# Mutations in a minibinder designed against Enterocin A Immunity

The starting design was a 77-residue minibinder directed at the Enterocin A Immunity protein of Lactobacillales.

Target sequence: MTEEIETIKKHIHQLYNSLMKKENKNSALLDICDVLLRCYQIVDQEKYPERLINRLVNYIYVLGHDNHIGFYDDDAVSLRYLANVGKRAGINGVYRANITDKSQFYGLFDDIPKH

Starting binder sequence: QVFPWENFYDNIKYIYDKLPDDASLELLQMASGQSKFYYSLFLRLGEPYRNDKVYIDKKKEIQDILKSLDEKIKAKQ

Modelled complex:
């Protein structure tokens, strides 16, 4: 596991813990938490981790925008780091995909948490 | 605070800056398509900031990039 992958996992973990501490999380925020946890679990096994992180960041930004969820302080720092990683996917980033489809982060036989 | 529209600008800029000087027609078409998709998100997520100076400057830069890609595509057709 590279030093970059370790840093990616640290920022995912920071966001996950920060968001999980919030009281009265709506279904969109819980979905973001689920996707953060899933990405934490699989990123070190990804052939193209920047593509996964691109999809993660796009998911969070679009779902967050549509549900009025903003990110501040350490959360903003972590999201900016992850966004910088994800932009390196270049033309292999999310294109024509359903950006807010939660199932994109799960395998065919995985249980997808519902909220 | 993060501004989600900046992320999509950053993606467009990165794609453009990484294009080789002699990019193929196929590569230019892919870059243009992906950038137009990101521009649609930039506009959608950036609507509340439509009068913000930084947003306006970035929007103009994206428009210039998209025009440059269109011109490069026409030159190879």
């Amino acid at each position: 596991m590279t030093e970059e992958i370790e840093t990616i996992k640290k920022h995912i973990h920071q966001l996950y813990n920060s968001l999980m501490k919030k009281e009265n999380k709506n279904s969109a925020l819980l979905d973001i938490c689920d996707v953060l946890l899933r990405c934490y679990q699989i990123v070190d096994q990804e052939k193209y981790p920047e593509r996964l992180i691109n999809r993660l960041v796009n998911y969070i930004y679009v779902l967050g925008h549509d549900n009025h969820i903003g990110f501040y302080d350490d959360d903003a720092v972590s999201l900016r780091y992850l966004a910088n990683v994800g932009k390196r996917a270049g033309i292999n980033g999310v294109y024509r995909a359903n950006i807010t489809d939660k199932s994109q982060f799960y395998g065919l036989f995985d249980d997808i948490p519902k909220h | 605070q993060v501004f989600p529209w900046e992320n999509f600008y950053d993606n467009i800029k990165y794609i453009y800056d990484k294009l080789p000087d002699d990019a193929s027609l196929e590569l230019l078409q892919m870059a243009s398509g992906q950038s137009k998709f990101y521009y649609s998100l930039f506009l959608r997520l950036g609507e509340p900031y439509r009068n913000d100076k930084v947003y306006i400057d970035k929007k103009k830069e994206i428009q210039d990039i998209l025009k440059s890609l269109d011109e490069k595509i026409k030159a190879k057709q």

The binder's N-terminal loop lay against target Y61, F71, Y72, A76 and R80. Helix 1 ran past target N54, N58 and K87, while helix 2 met V94, Y95 and I99 and formed a salt bridge from binder R44 to target D66. All structures and binding changes described here were computed, and none was measured. Each variant was compared with the baseline, the best design up to that point. Mutations always refer to the binder.

## I15Y + L27M + L41I

The predicted effect of I15Y + L27M + L41I was a decrease in binding. Y15 in helix 1 kept the contacts with target G90 and I91. In helix 2, I41 still met target I99, while M27 lost a marginal contact with I91. Elsewhere, new hydrogen bonds formed, but binder V2 left target F71. These mixed changes did not clearly explain the result.

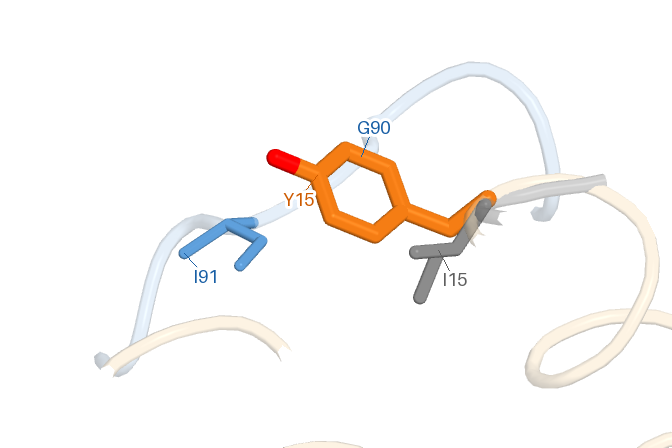
I15Y beside target G90 and I91, with the old side chain gray, the new one orange and target residues blue. The close-ups each come from a single predicted structure, whose polar contacts are dashed; the text counts only contacts that most of the models share.

## N7W + D10W

After N7W + D10W, the binder was expected to bind far more loosely. In helix 1, N7 had touched target Y61 and hydrogen-bonded to N58. W7 kept both interactions and spread across N54, V57, A83, G86 and K87, whereas W10 found no lasting partner. Binder V2 lost target F71 and R80, so the added bulk may have displaced the N-terminal loop.

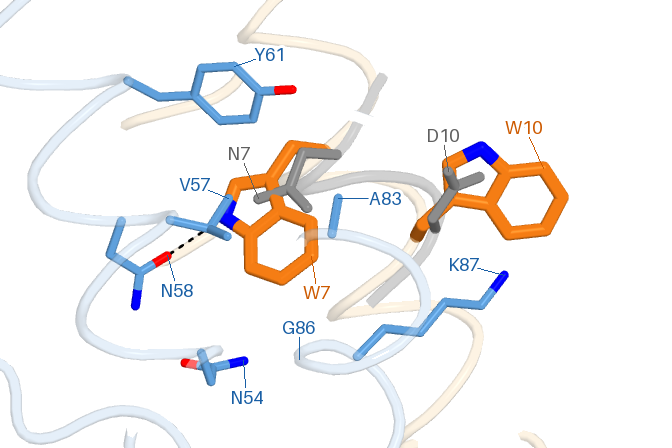
N7W and D10W with target N54, V57, N58, Y61, A83, G86 and K87.

## P4R + A31S + Y38V

In the model, P4R + A31S + Y38V left the binder much worse at binding. No reliable placement was found, so the new contacts were unknown. Previously, binder P4 had rested on target Y61, A31 had grazed I91, and Y38 had hydrogen-bonded to N54.

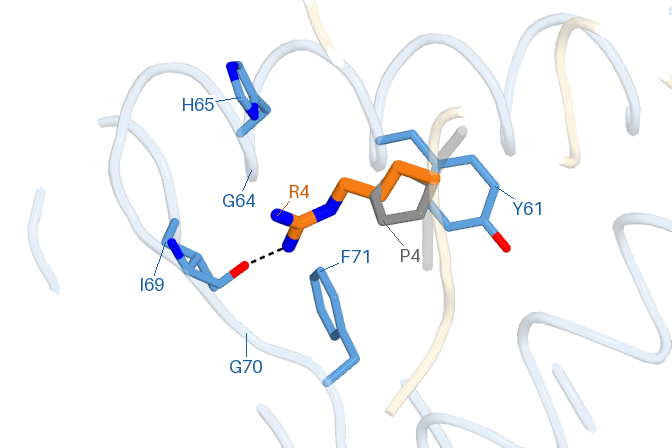
P4R near target Y61, H65 and F71.

## N7Y

The N7Y variant was predicted to be the stronger binder and became the baseline. Y7 traded the hydrogen bond to target N58 for one to N54, kept Y61, and reached V57 and A83, although binder V2 lost target R80. Tyrosine probably suited this partly nonpolar patch by combining a flat ring with a hydrogen-bonding hydroxyl.

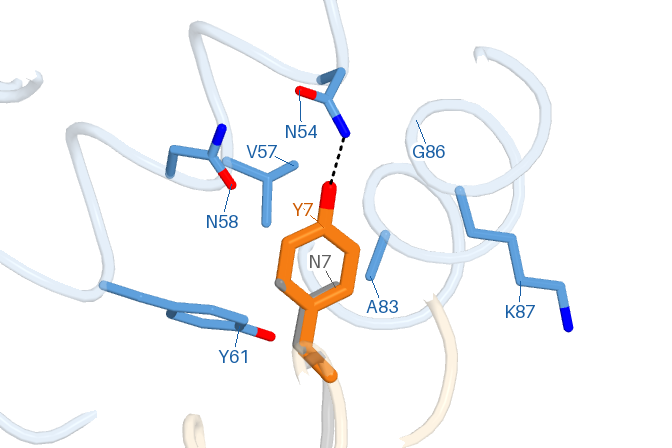
N7Y among target N54, V57, N58, Y61 and A83.

## Y7M + M30Y

With Y7M + M30Y, predicted affinity worsened sharply. M7 still covered target V57, Y61 and A83 but lacked the hydrogen bond to N54. Y30 in helix 2 touched target I91, as methionine had. The binder's N-terminal loop also lost its hydrogen bonds to target R80 and F71. The two mutations' effects could not be separated.

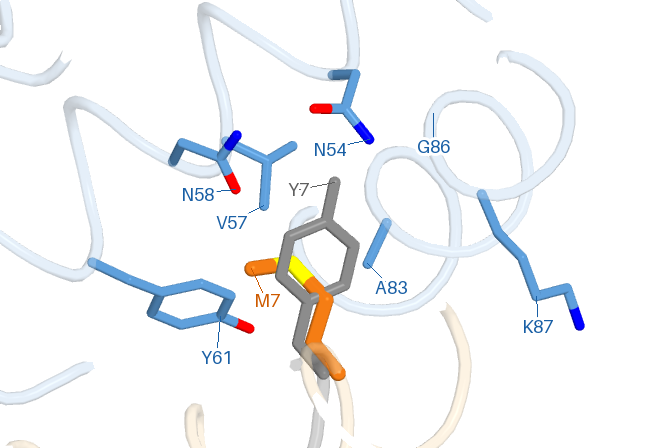
Y7M near target N54, V57, Y61 and A83.

## Y7R

For Y7R, the computed change was a large decrease in binding. R7 retained tyrosine's partners and added a hydrogen bond to the backbone of target A83, but binder V2 lost target F71 and binder N11 lost target K87. A flexible, positive side chain near K87 may have been a poor substitute for a neutral ring.

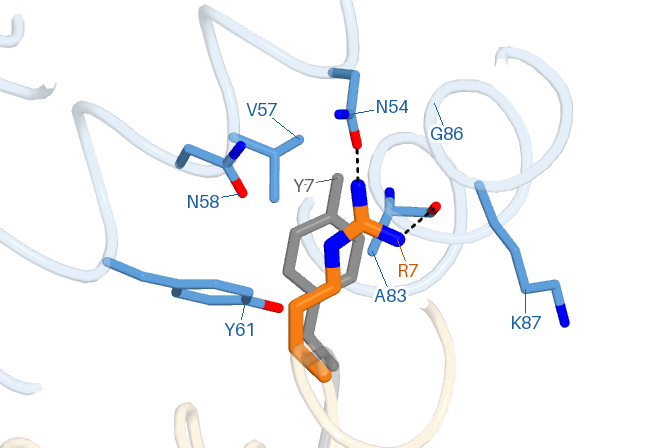
Y7R near target N54, Y61, A83 and K87.

## Y38L

After Y38L, the binder was expected to bind about as before, and the baseline was retained. Y38 in helix 2 had by then only skimmed target N54, N58, G93 and V94, whereas L38 rested against Y95. Binder N11 switched its hydrogen bond from target N54 to Y95, and binder F37 lost target I99. Gains and losses apparently balanced.

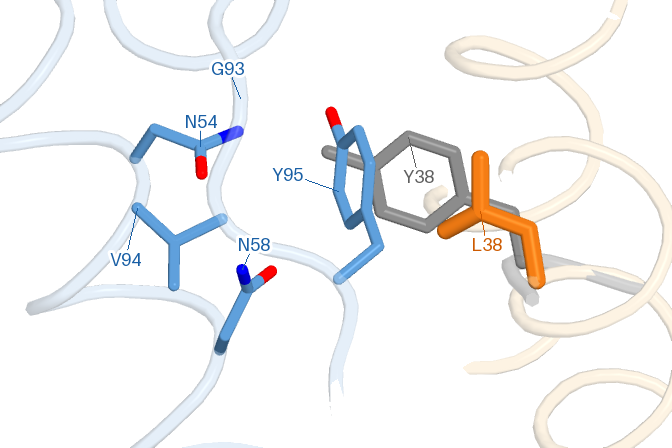
Y38L with target N54, N58, G93, V94 and Y95.

## Q1M + L41F

Q1M + L41F made the modelled binding much worse. M1 stayed against target Y72 but lost the backbone hydrogen bond to R80, and binder V2 detached from target F71. F41 added target V62 to its I99 contact while binder L45 lost V62, suggesting that the ring crowded its neighbour.

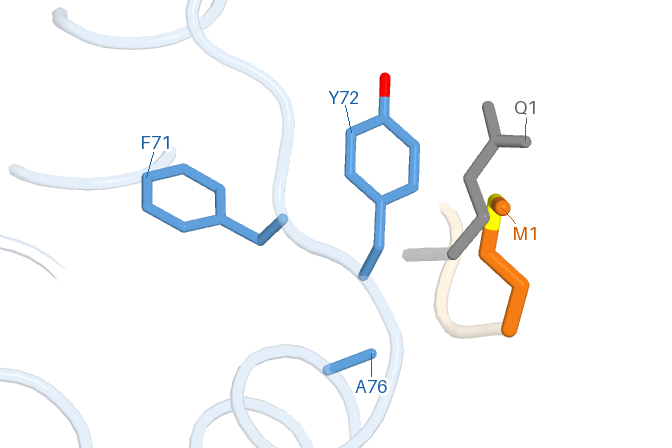
Q1M beside target F71, Y72 and A76.

## L27M + L45R

The L27M + L45R variant was predicted to be by far the weaker binder, and the model could not settle on a bound arrangement. Binder L27 had been peripheral, but L45 in helix 2 had covered target Y61, V62 and H65. A charge on that largely nonpolar surface was a plausible, though unisolated, cause.

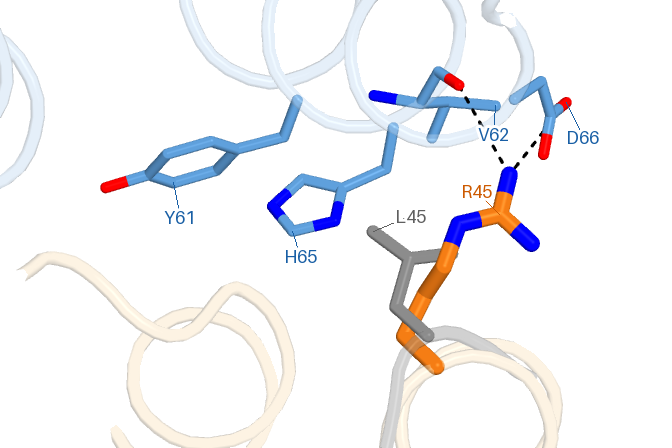
L45R near target Y61, V62, H65 and D66.

## N11S + G33D

Predicted affinity improved with N11S + G33D, and both were carried forward. The smaller S11 in helix 1 gave up the hydrogen bond to target N54 and only brushed K87. D33 in helix 2 met target Y95, which glycine had hardly reached. Binder Y7 extended onto target G86 and K87, perhaps using room freed by serine, although neither mutation was tested alone.

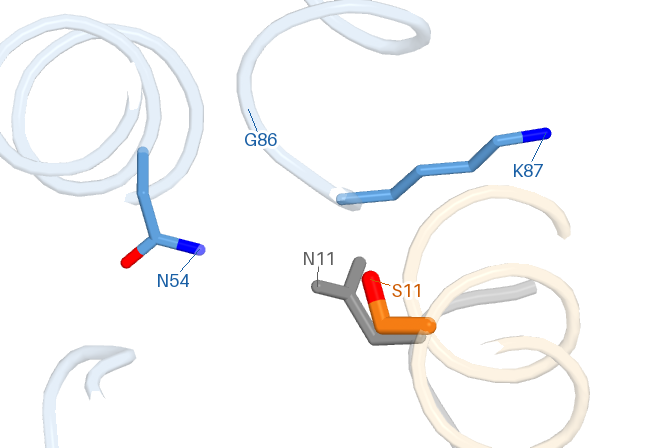
N11S with target N54, G86 and K87.

## Q1P

The predicted effect of Q1P was a decrease in binding. P1 kept target Y72, but the backbone hydrogen bond to R80 disappeared, as did that between binder V2 and target F71. In this setting, proline's constrained backbone may have shifted the loop.

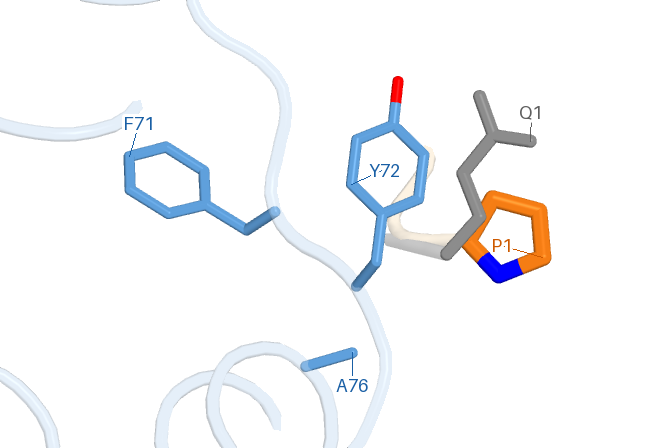
Q1P beside target F71, Y72 and A76.

## D10E + F37Y + L45P

After D10E + F37Y + L45P, binding was expected to be far looser, and no dependable complex emerged. Binder D10 had been marginal to target K87, whereas F37 had lain against V94, Y95, R96 and I99. Proline at position 45 may have distorted helix 2 while removing leucine's contacts, but the other mutations could have contributed.

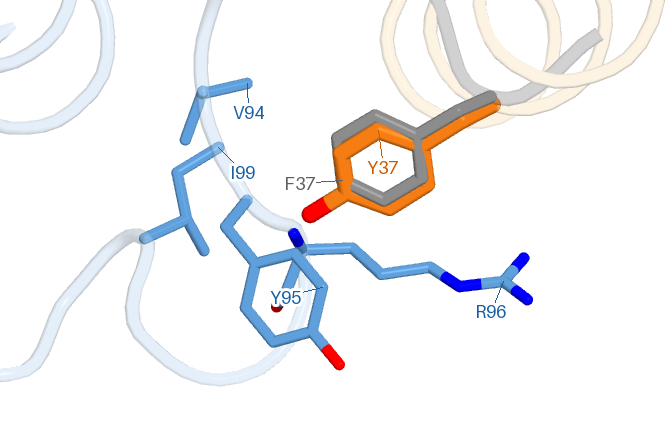
F37Y near target V94, Y95, R96 and I99.

## V2I + M30E + Q34E

In the model, V2I + M30E + Q34E left binding essentially unchanged, and none was kept. E30 still touched target I91. E34 in helix 2 extended glutamine's backbone hydrogen bonding from target V94 to N92 and G93, and binder D10 gained a salt bridge with target K87. However, I2 exchanged target F71 and A76 for R80, possibly cancelling those gains.

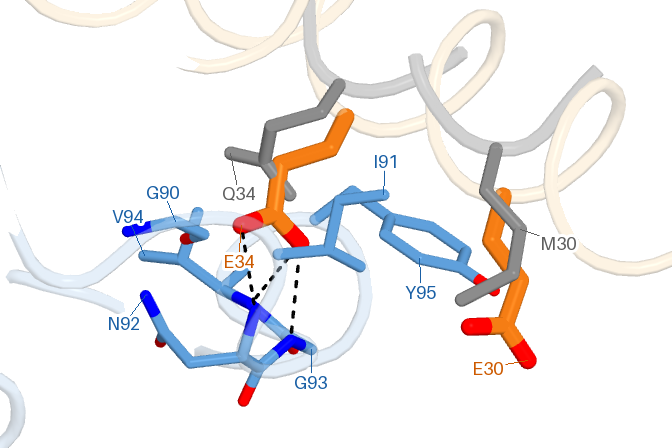
Q34E and M30E along the target loop from G90 to Y95.

## Q1A + P4M

The Q1A + P4M variant was computed to be much weaker than the baseline. A1 preserved the interactions with target Y72 and R80, and M4 reached beyond Y61 to H65 and F71. Binder V2 lost both its contact and its hydrogen bond with F71, suggesting that methionine had intruded on its place.

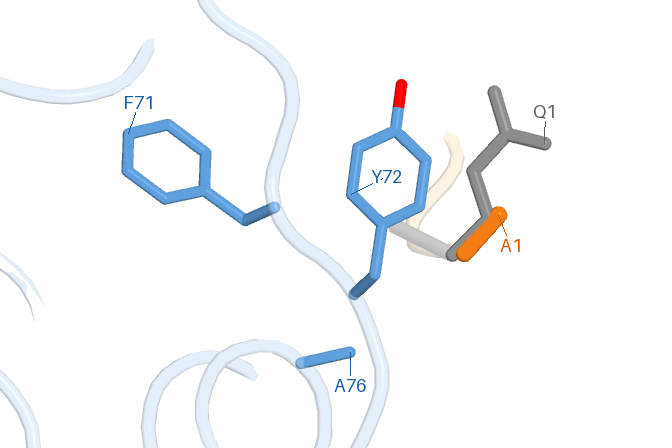
Q1A beside target F71, Y72 and A76.

## P4Q + S11W + L41F

With P4Q + S11W + L41F, predicted affinity fell steeply. Q4 stayed on target Y61, W11 reached K87, G90 and V94, and F41 again added V62. Binder Q1 and Q34 lost their hydrogen bonds to target R80 and V94, respectively, and binder V2 lost target F71. The larger side chains may have prevented close seating.

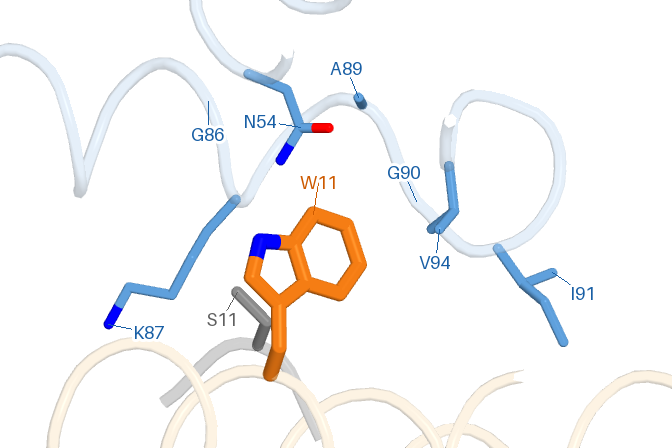
S11W near target K87, G90 and V94.

## Q1P + F8Y + K18E

For Q1P + F8Y + K18E, the predicted change was an increase in binding, and all three were kept. In helix 1, F8 had scarcely reached target N58, whereas Y8 lay against it and formed a hydrogen bond. Position 18 had no persistent target contact before or after. P1 again lost the bond to target R80, but binder V2 kept its bond to F71, and binder Y7 gained one to the backbone of target G86. Since Q1P alone had been unfavorable, the gain probably involved F8Y, K18E or both.

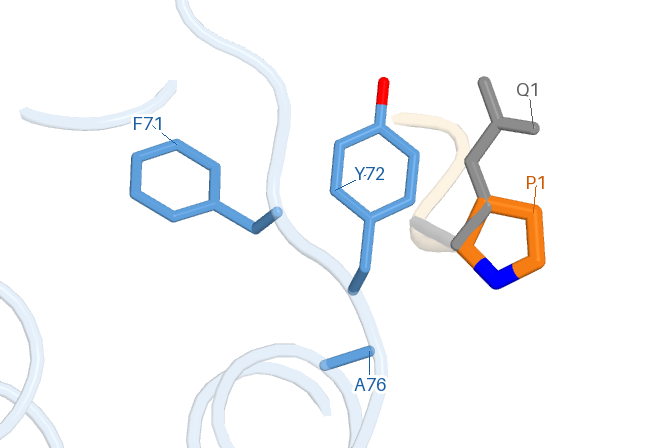
Q1P with target F71, Y72 and A76.

## The resulting design

The best design carried Q1P + N7Y + F8Y + N11S + G33D + K18E. It was predicted to bind far better than the starting design, with a confidently modelled interface.

Final binder sequence: PVFPWEYYYDSIKYIYDELPDDASLELLQMASDQSKFYYSLFLRLGEPYRNDKVYIDKKKEIQDILKSLDEKIKAKQ

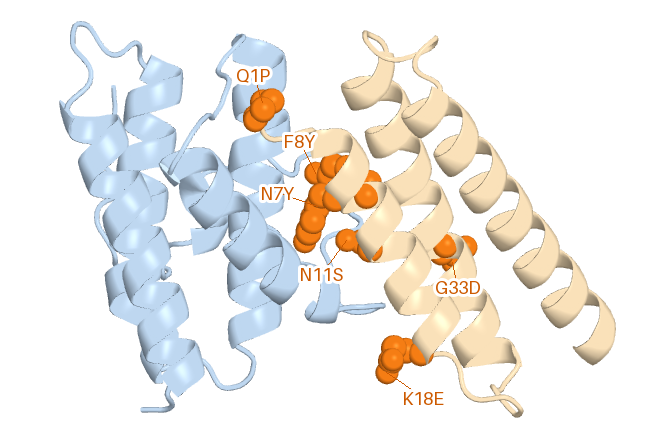
The whole final complex, with the target pale blue, the binder pale orange and side chains that differ from the start as orange spheres.

## What the predictions favor for this target

The clearest preference was for tyrosine at binder position 7, covering target V57, Y61 and A83 and hydrogen-bonding to N54. With less direct support, the predictions favored tyrosine at 8 against target N58, a small residue at 11 and aspartate at 33. Position 38 accepted tyrosine or leucine.

The rest of the interface relied on binder V2 against target F71, P4 against Y61, and Y14 against K87 and R88. Helix 2 supplied a hydrogen-bonding side chain at 34 for the target V94 backbone, nonpolar F37, L41 and L45 for the surface from Y95 and I99 to Y61 and H65, and a positive R44 for D66.

The predictions argued against arginine at 7 and, in combined variants only, against replacing P4, L41 or L45 or introducing tryptophan at 7, 10 or 11. Extra contacts from larger side chains often coincided with weaker predicted binding, particularly when the N-terminal loop loosened its hold on target F71.